# Variants of a minibinder against the Dictyosteliales UPF0538 protein

Target, the UPF0538 protein from Dictyosteliales: MENENKILIIRVIRSFEYRTIKNLILKDIDLNTNVSDFKKLVADKIQTTPGFTPFKTKQYDSMKIFFVPHGQKPNNLTINIENDHFFLNNNKSLAENGVVYETEISFFVMEDYLKYKENPENKW

Starting binder: QSLEASLNYNINEYFGAFFPPGSRIFRRATREYRAFREREVGGKRLSQEEEEDLAEKFLYEFLQQ

Predicted structure:
Amino acid sequence: MENENKILIIRVIRSFEYRTIKNLILKDIDLNTNVSDFKKLVADKIQTTPGFTPFKTKQYDSMKIFFVPHGQKPNNLTINIENDHFFLNNNKSLAENGVVYETEISFFVMEDYLKYKENPENKW
Amino acid sequence: QSLEASLNYNINEYFGAFFPPGSRIFRRATREYRAFREREVGGKRLSQEEEEDLAEKFLYEFLQQ
Repeated sequence: MENENKILIIRVIRSFEYRTIKNLILKDIDLNTNVSDFKKLVADKIQTTPGFTPFKTKQYDSMKIFFVPHGQKPNNLTINIENDHFFLNNNKSLAENGVVYETEISFFVMEDYLKYKENPENKW
Repeated sequence: QSLEASLNYNINEYFGAFFPPGSRIFRRATREYRAFREREVGGKRLSQEEEEDLAEKFLYEFLQQ
């Protein structure tokens, strides 16, 4: 059966300004998982995954869909800045937020995102 | 562990997240960063977050070369 496509790709963004981003690959995540619980799981994975030491001191609080399979990739290569409905609602499951396997999800600090979004050069 | 050993560990951990440890680019990045850090802050103690912020700024410039 097809088991290798049950992944989620988490784009952990330490810095928008310096584009300090590393992908965390998660396998076999239950898409009925509530987003608030999923954020805690990913935060724990960041703390325990080799190669993520530079990412451990930031308090990531927000998730936003970057890319859904068969959808269009956003113009901004760092984060999807144009679609507010792609923010994940904490009170819903991943599936209820539109997440399917192979979705790329950005994980970041909201305050940093808002500062990034305010710069006219980033609205391209 | 000594302060120098902790700094060396943190530098190696930071750049090891982006370059294969022991590779030519890893060795060049860590060597150049140590010189950059000495120029920017000398022997001052920094918090872990400040250490990461300084290395992040250096790496961004390093990758633009």

Every complex described here is a computed model, and every binding outcome is a prediction drawn from it, not a measurement.

## Candidate 1: K57G

With K57G in its third helix, the binder comes out far behind its parent, the starting design, in the prediction. K57 lies against target Y18, whereas the glycine variant cannot be placed reliably on the target. Glycine has no side chain to cover the aromatic ring and also tends to destabilize helices, so either effect could be responsible. The parent keeps K57.

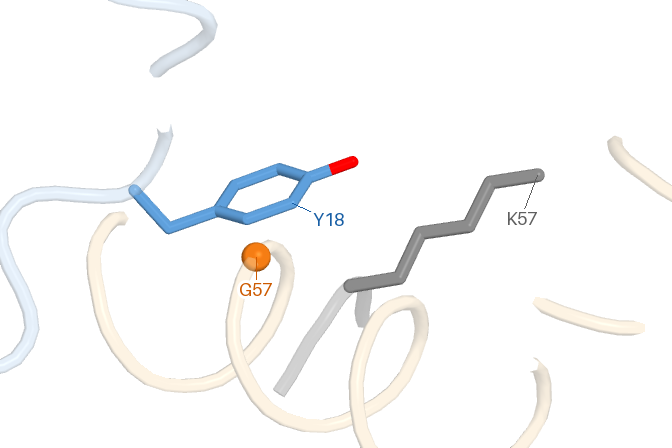
K57G beside target Y18, in the colours used for all close-ups: old side chain gray, new one orange and target residues blue. These views use one predicted model apiece and draw its polar contacts as dashes; the text goes by what most predictions agree on, which may be fewer bonds.

## Candidate 2: E56D

E56D, also in helix 3, puts the candidate far ahead in the prediction. Like the glutamate, D56 forms a salt bridge with target R14, hydrogen-bonds to target T20, and rests against both of these and Y18. The differences appear nearby, where binder E52 now packs against target R14 and binder Y60 reaches target R19. An acid shorter by one methylene may let the helix sit closer while keeping its polar partners. This candidate becomes the parent.

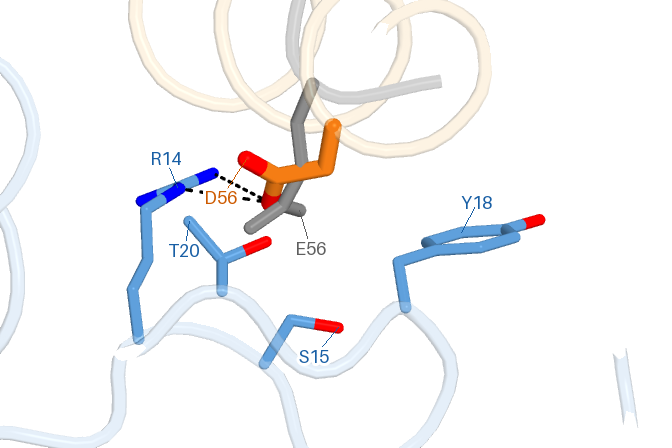
E56D with target R14, S15, Y18 and T20.

## Candidate 3: L63R

The prediction places L63R, near the end of helix 3, ahead of the parent. L63 has no consistent contact with the target, and R63 only grazes target R19, which hardly explains the gain. A charged side chain may simply suit this peripheral position better than a hydrophobic one. The change is carried forward with E56D.

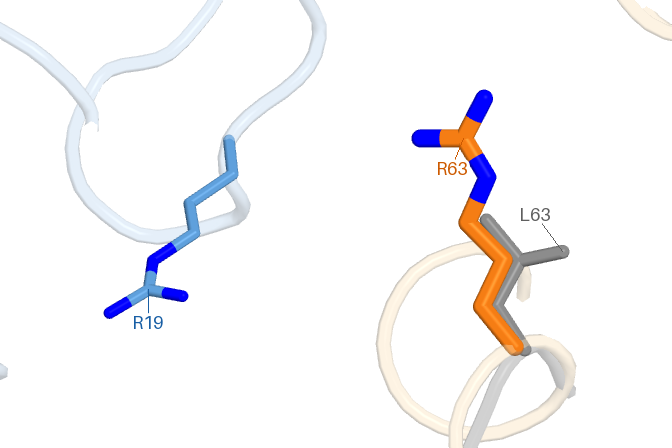
L63R near target R19.

## Candidate 4: Y60W

Y60W comes out behind in the prediction. Both rings lean from helix 3 onto target Y18 and R19, so the contacts offer no clear cause. The bulkier indole gains no new partner and may fit the same space less comfortably. Y60 stays.

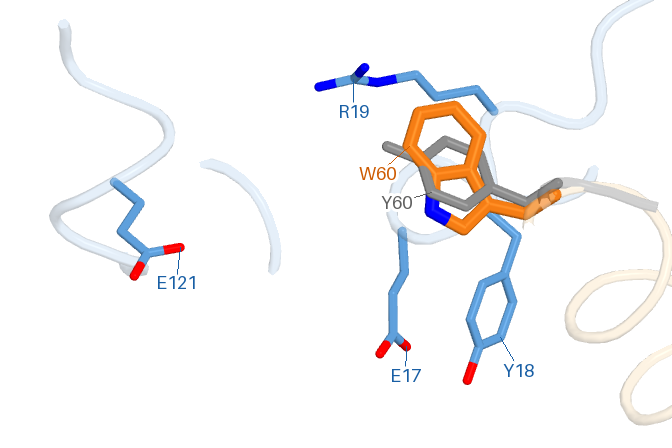
Y60W among target E17, Y18, R19 and E121.

## Candidate 5: E52F

With E52F in helix 3, the candidate moves ahead in the prediction. E52 touches target R14 and T57, forming a salt bridge with the first and a hydrogen bond with the second. F52 gives up both polar bonds but spreads across target R14, T53, P54 and T57. Covering the proline ring and the nonpolar parts of its neighbours appears to be worth more here than the charge pair. The parent is now E52F/E56D/L63R.

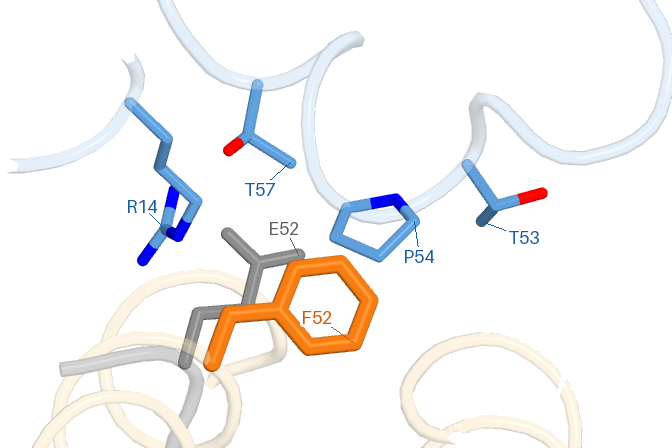
E52F against target R14, T53, P54 and T57.

## Candidate 6: E49K

The charge reversal E49K, early in helix 3, comes out level with the parent. In the parent, E49 forms salt bridges with target R14 and K58 and a hydrogen bond with target T57. K49 instead lies against T57 and K58 and makes a backbone hydrogen bond with R14. Either the salt bridges add little, as is common near solvent, or the new contacts compensate. The change is not kept.

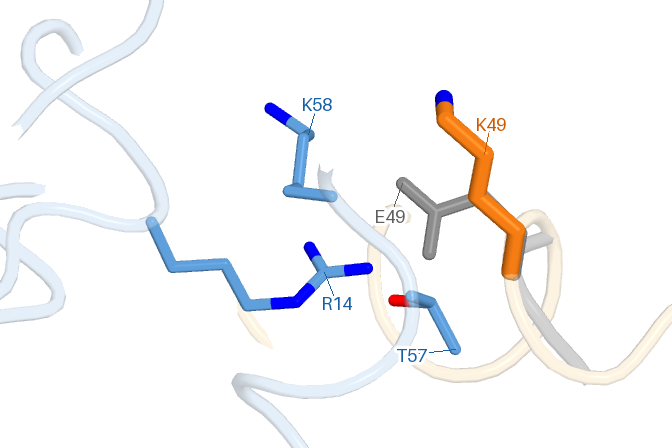
E49K with target R14, T57 and K58.

## Candidate 7: K57M

K57M leaves the prediction about where it is. Methionine rests on target Y18 just as lysine does. Taken with K57G, this suggests that the position needs a long, helix-compatible side chain more than a positive charge. The parent retains K57.

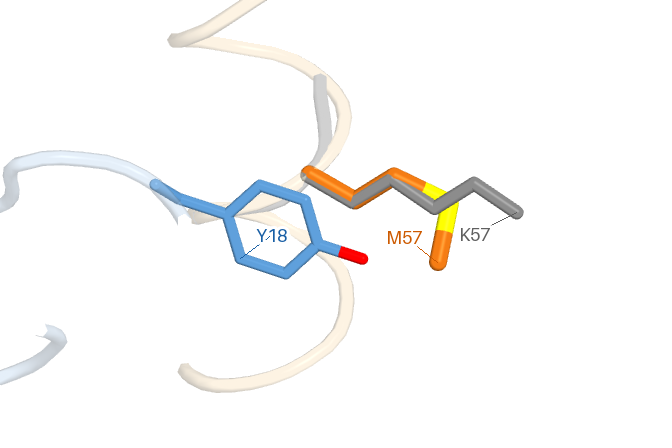
K57M next to target Y18.

## Candidate 8: Y60M

Y60M lands neither ahead nor behind. M60 keeps the tyrosine's contact with target Y18 and loses the one with target R19. An aromatic ring therefore seems optional, and the setback with tryptophan more plausibly reflects its size or shape. The parent is unchanged.

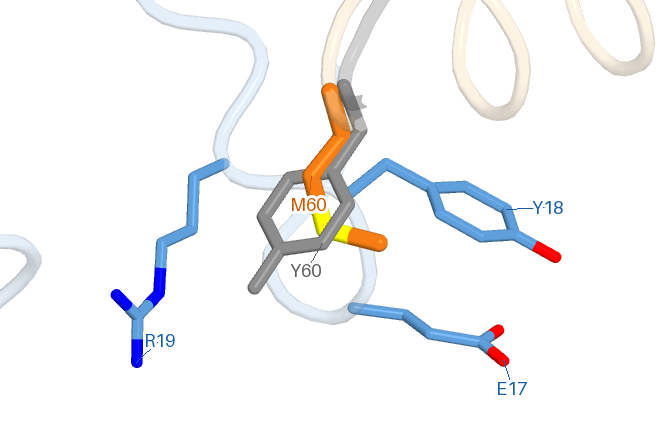
Y60M with target E17, Y18 and R19.

## Candidate 9: E13K

In helix 1, E13K runs even with the parent in the prediction. E13 both touches target T53 and hydrogen-bonds to it, while K13 only touches it. Neither the bond nor the negative charge appears to matter much, and E13 stays.

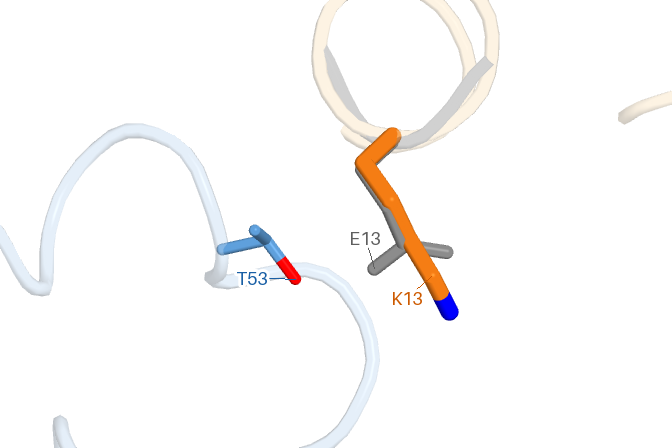
E13K beside target T53.

## Candidate 10: E13Q

The prediction shows no real difference for E13Q. The neutral amide preserves both the hydrogen bond and the packing with target T53. Since an acid, a base and an amide fare alike, this position seems indifferent to charge. The change is set aside.

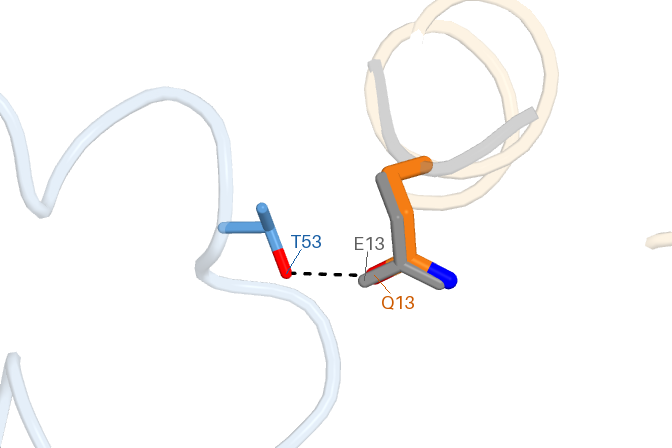
E13Q beside target T53.

## Candidate 11: E49L

E49L finishes roughly tied with the parent. Leucine cannot form the glutamate's salt bridges with target R14 and K58 or its hydrogen bond with target T57, but it settles against T57 and K58. As with lysine, packing may make up for whatever the polar bonds provide. E49 remains.

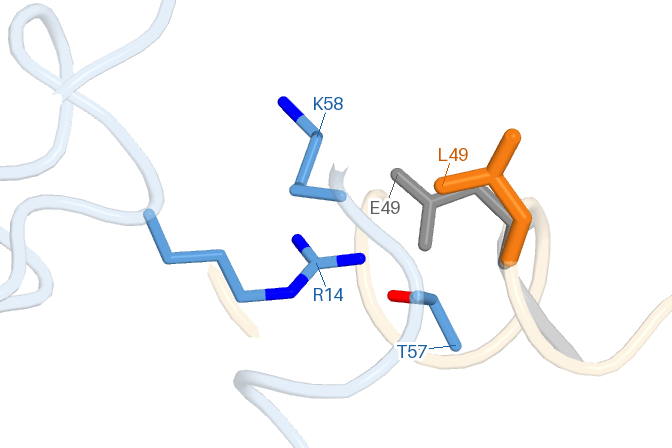
E49L near target R14, T57 and K58.

## Candidate 12: E49D

Shortening the same residue with E49D gives a prediction on a par with the parent's. D49 keeps the salt bridges with target R14 and K58 and the hydrogen bond with target T57, adding a backbone hydrogen bond with R14 and packing against T57. Binder D53 also picks up a salt bridge with target K58. The richer network brings no predicted benefit, perhaps because water competes for these groups, and the change is not adopted.

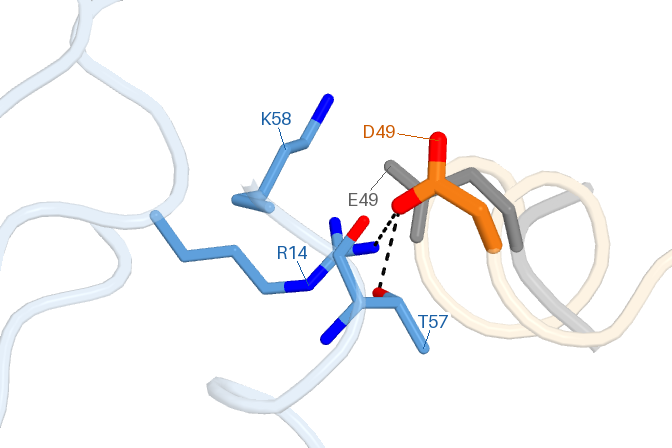
E49D with target R14, T57 and K58.

## Candidate 13: Y14R

Y14R, in helix 1 of the binder, falls far behind in the prediction. The tyrosine sits against target P54, a favorable pairing of an aromatic ring with proline. With arginine, the modeled complex is too uncertain for its contacts to be read. A flexible, charged side chain is probably a poor cover for this nonpolar spot. The parent keeps Y14.

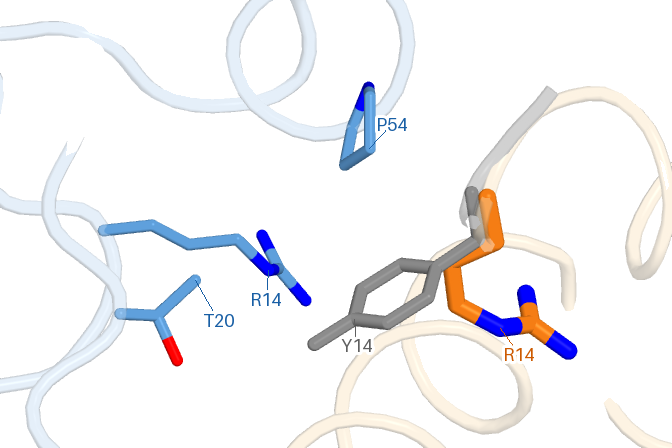
The binder's Y14R change with the target's R14, T20 and P54.

## Candidate 14: E32R

E32R, in helix 2, makes no appreciable difference to the prediction. Neither side chain has a lasting contact with the target, which likely explains why reversing the charge is tolerated. It is not carried forward.

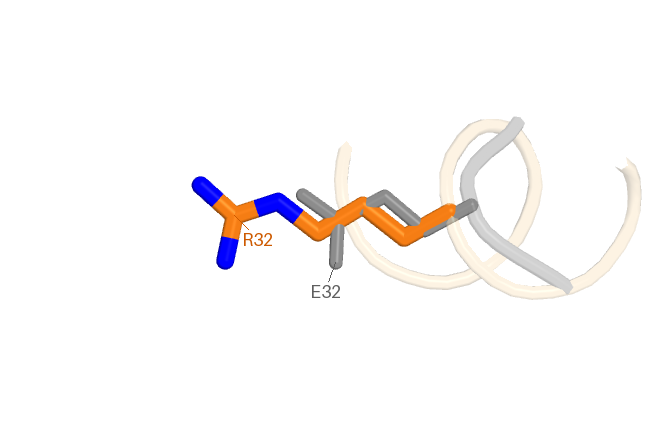
E32R, with no target residue close enough to be drawn.

## Candidate 15: A17H

The helix 1 change A17H comes out far behind the parent. A17 touches target P54 and makes a backbone hydrogen bond with target K22. H17 still meets P54, but the hydrogen bond disappears and binder F18 loses contact with target F55. New contacts from binder E49 to target T57 and from binder D53 to target K58 do not make up for this. The imidazole is probably too large to let this part of helix 1 sit close, so A17 stays.

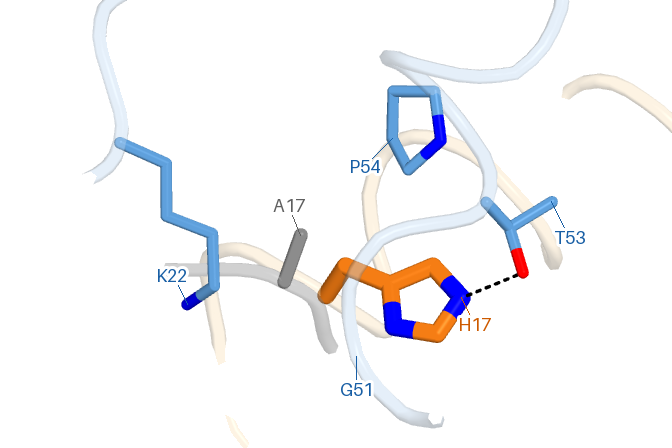
A17H among target K22, G51, T53 and P54.

## Candidate 16: F52Q

F52Q drops the candidate far behind in the prediction. Glutamine hydrogen-bonds to target R14 and T57 and still lies against R14, but the ring's packing with target T53, P54 and T57 is gone. Both polar residues seen here, glutamate and glutamine, trail phenylalanine, supporting the inference that this patch rewards nonpolar coverage. F52 is retained.

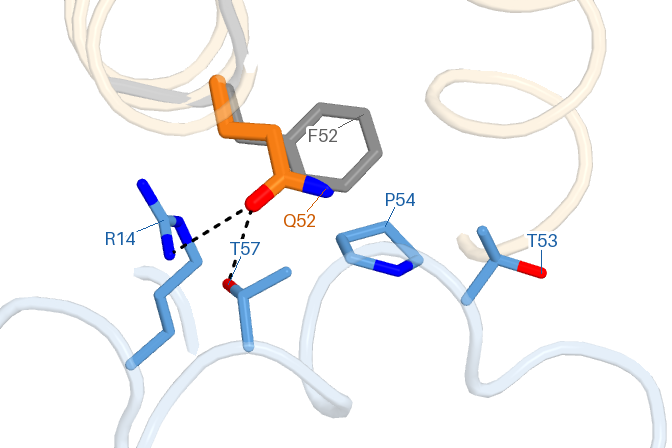
F52Q with target R14, T53, P54 and T57.

## Candidate 17: R24E

With R24E in helix 2, candidate and parent come out about even. Neither the arginine nor the glutamate engages the target consistently, so the interface presumably feels little of the swap. The parent stands.

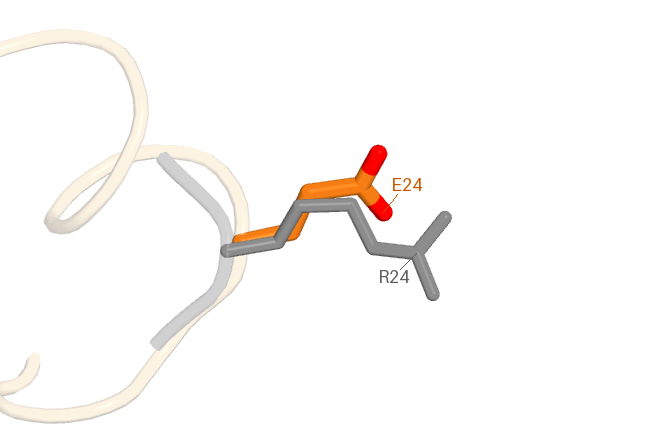
R24E, with no target residue near enough to show.

## The overall best design

The best design carries E52F/E56D/L63R. It comes out far ahead of the starting binder in the prediction, and its interface is modeled with confidence.

Final sequence: QSLEASLNYNINEYFGAFFPPGSRIFRRATREYRAFREREVGGKRLSQEEEFDLADKFLYEFRQQ

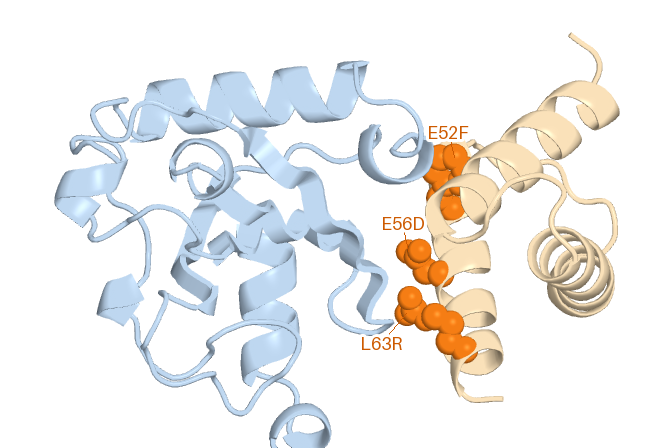
The whole final complex, with the target pale blue, the binder pale orange and the side chains that differ from the start as orange spheres.

## What this target wants from a binder

The predictions favor aromatic cover around target P54, supplied by binder Y14 and F52. Beside them they favor a small residue at binder position 17, where alanine allows the backbone hydrogen bond with target K22 and lets binder F18 reach target F55. At binder position 56, facing target R14 and T20, aspartate is strongly preferred to glutamate.

Target Y18 is best met by long side chains of moderate bulk: lysine or methionine at binder position 57, and tyrosine or methionine at 60. Arginine is favored over leucine at 63, for reasons the contacts leave unclear. Binder positions 13 and 49 accept varied chemistry despite their polar contacts, and charge reversals at 24 and 32 have little predicted effect.

The changes to avoid in the binder, according to the predictions, are glycine at 57, arginine at 14, histidine at 17, tryptophan at 60, and glutamate or glutamine at 52. Extra salt bridges and hydrogen bonds do not by themselves improve predicted binding, which seems to depend more on close fit and on covering the target's nonpolar surface.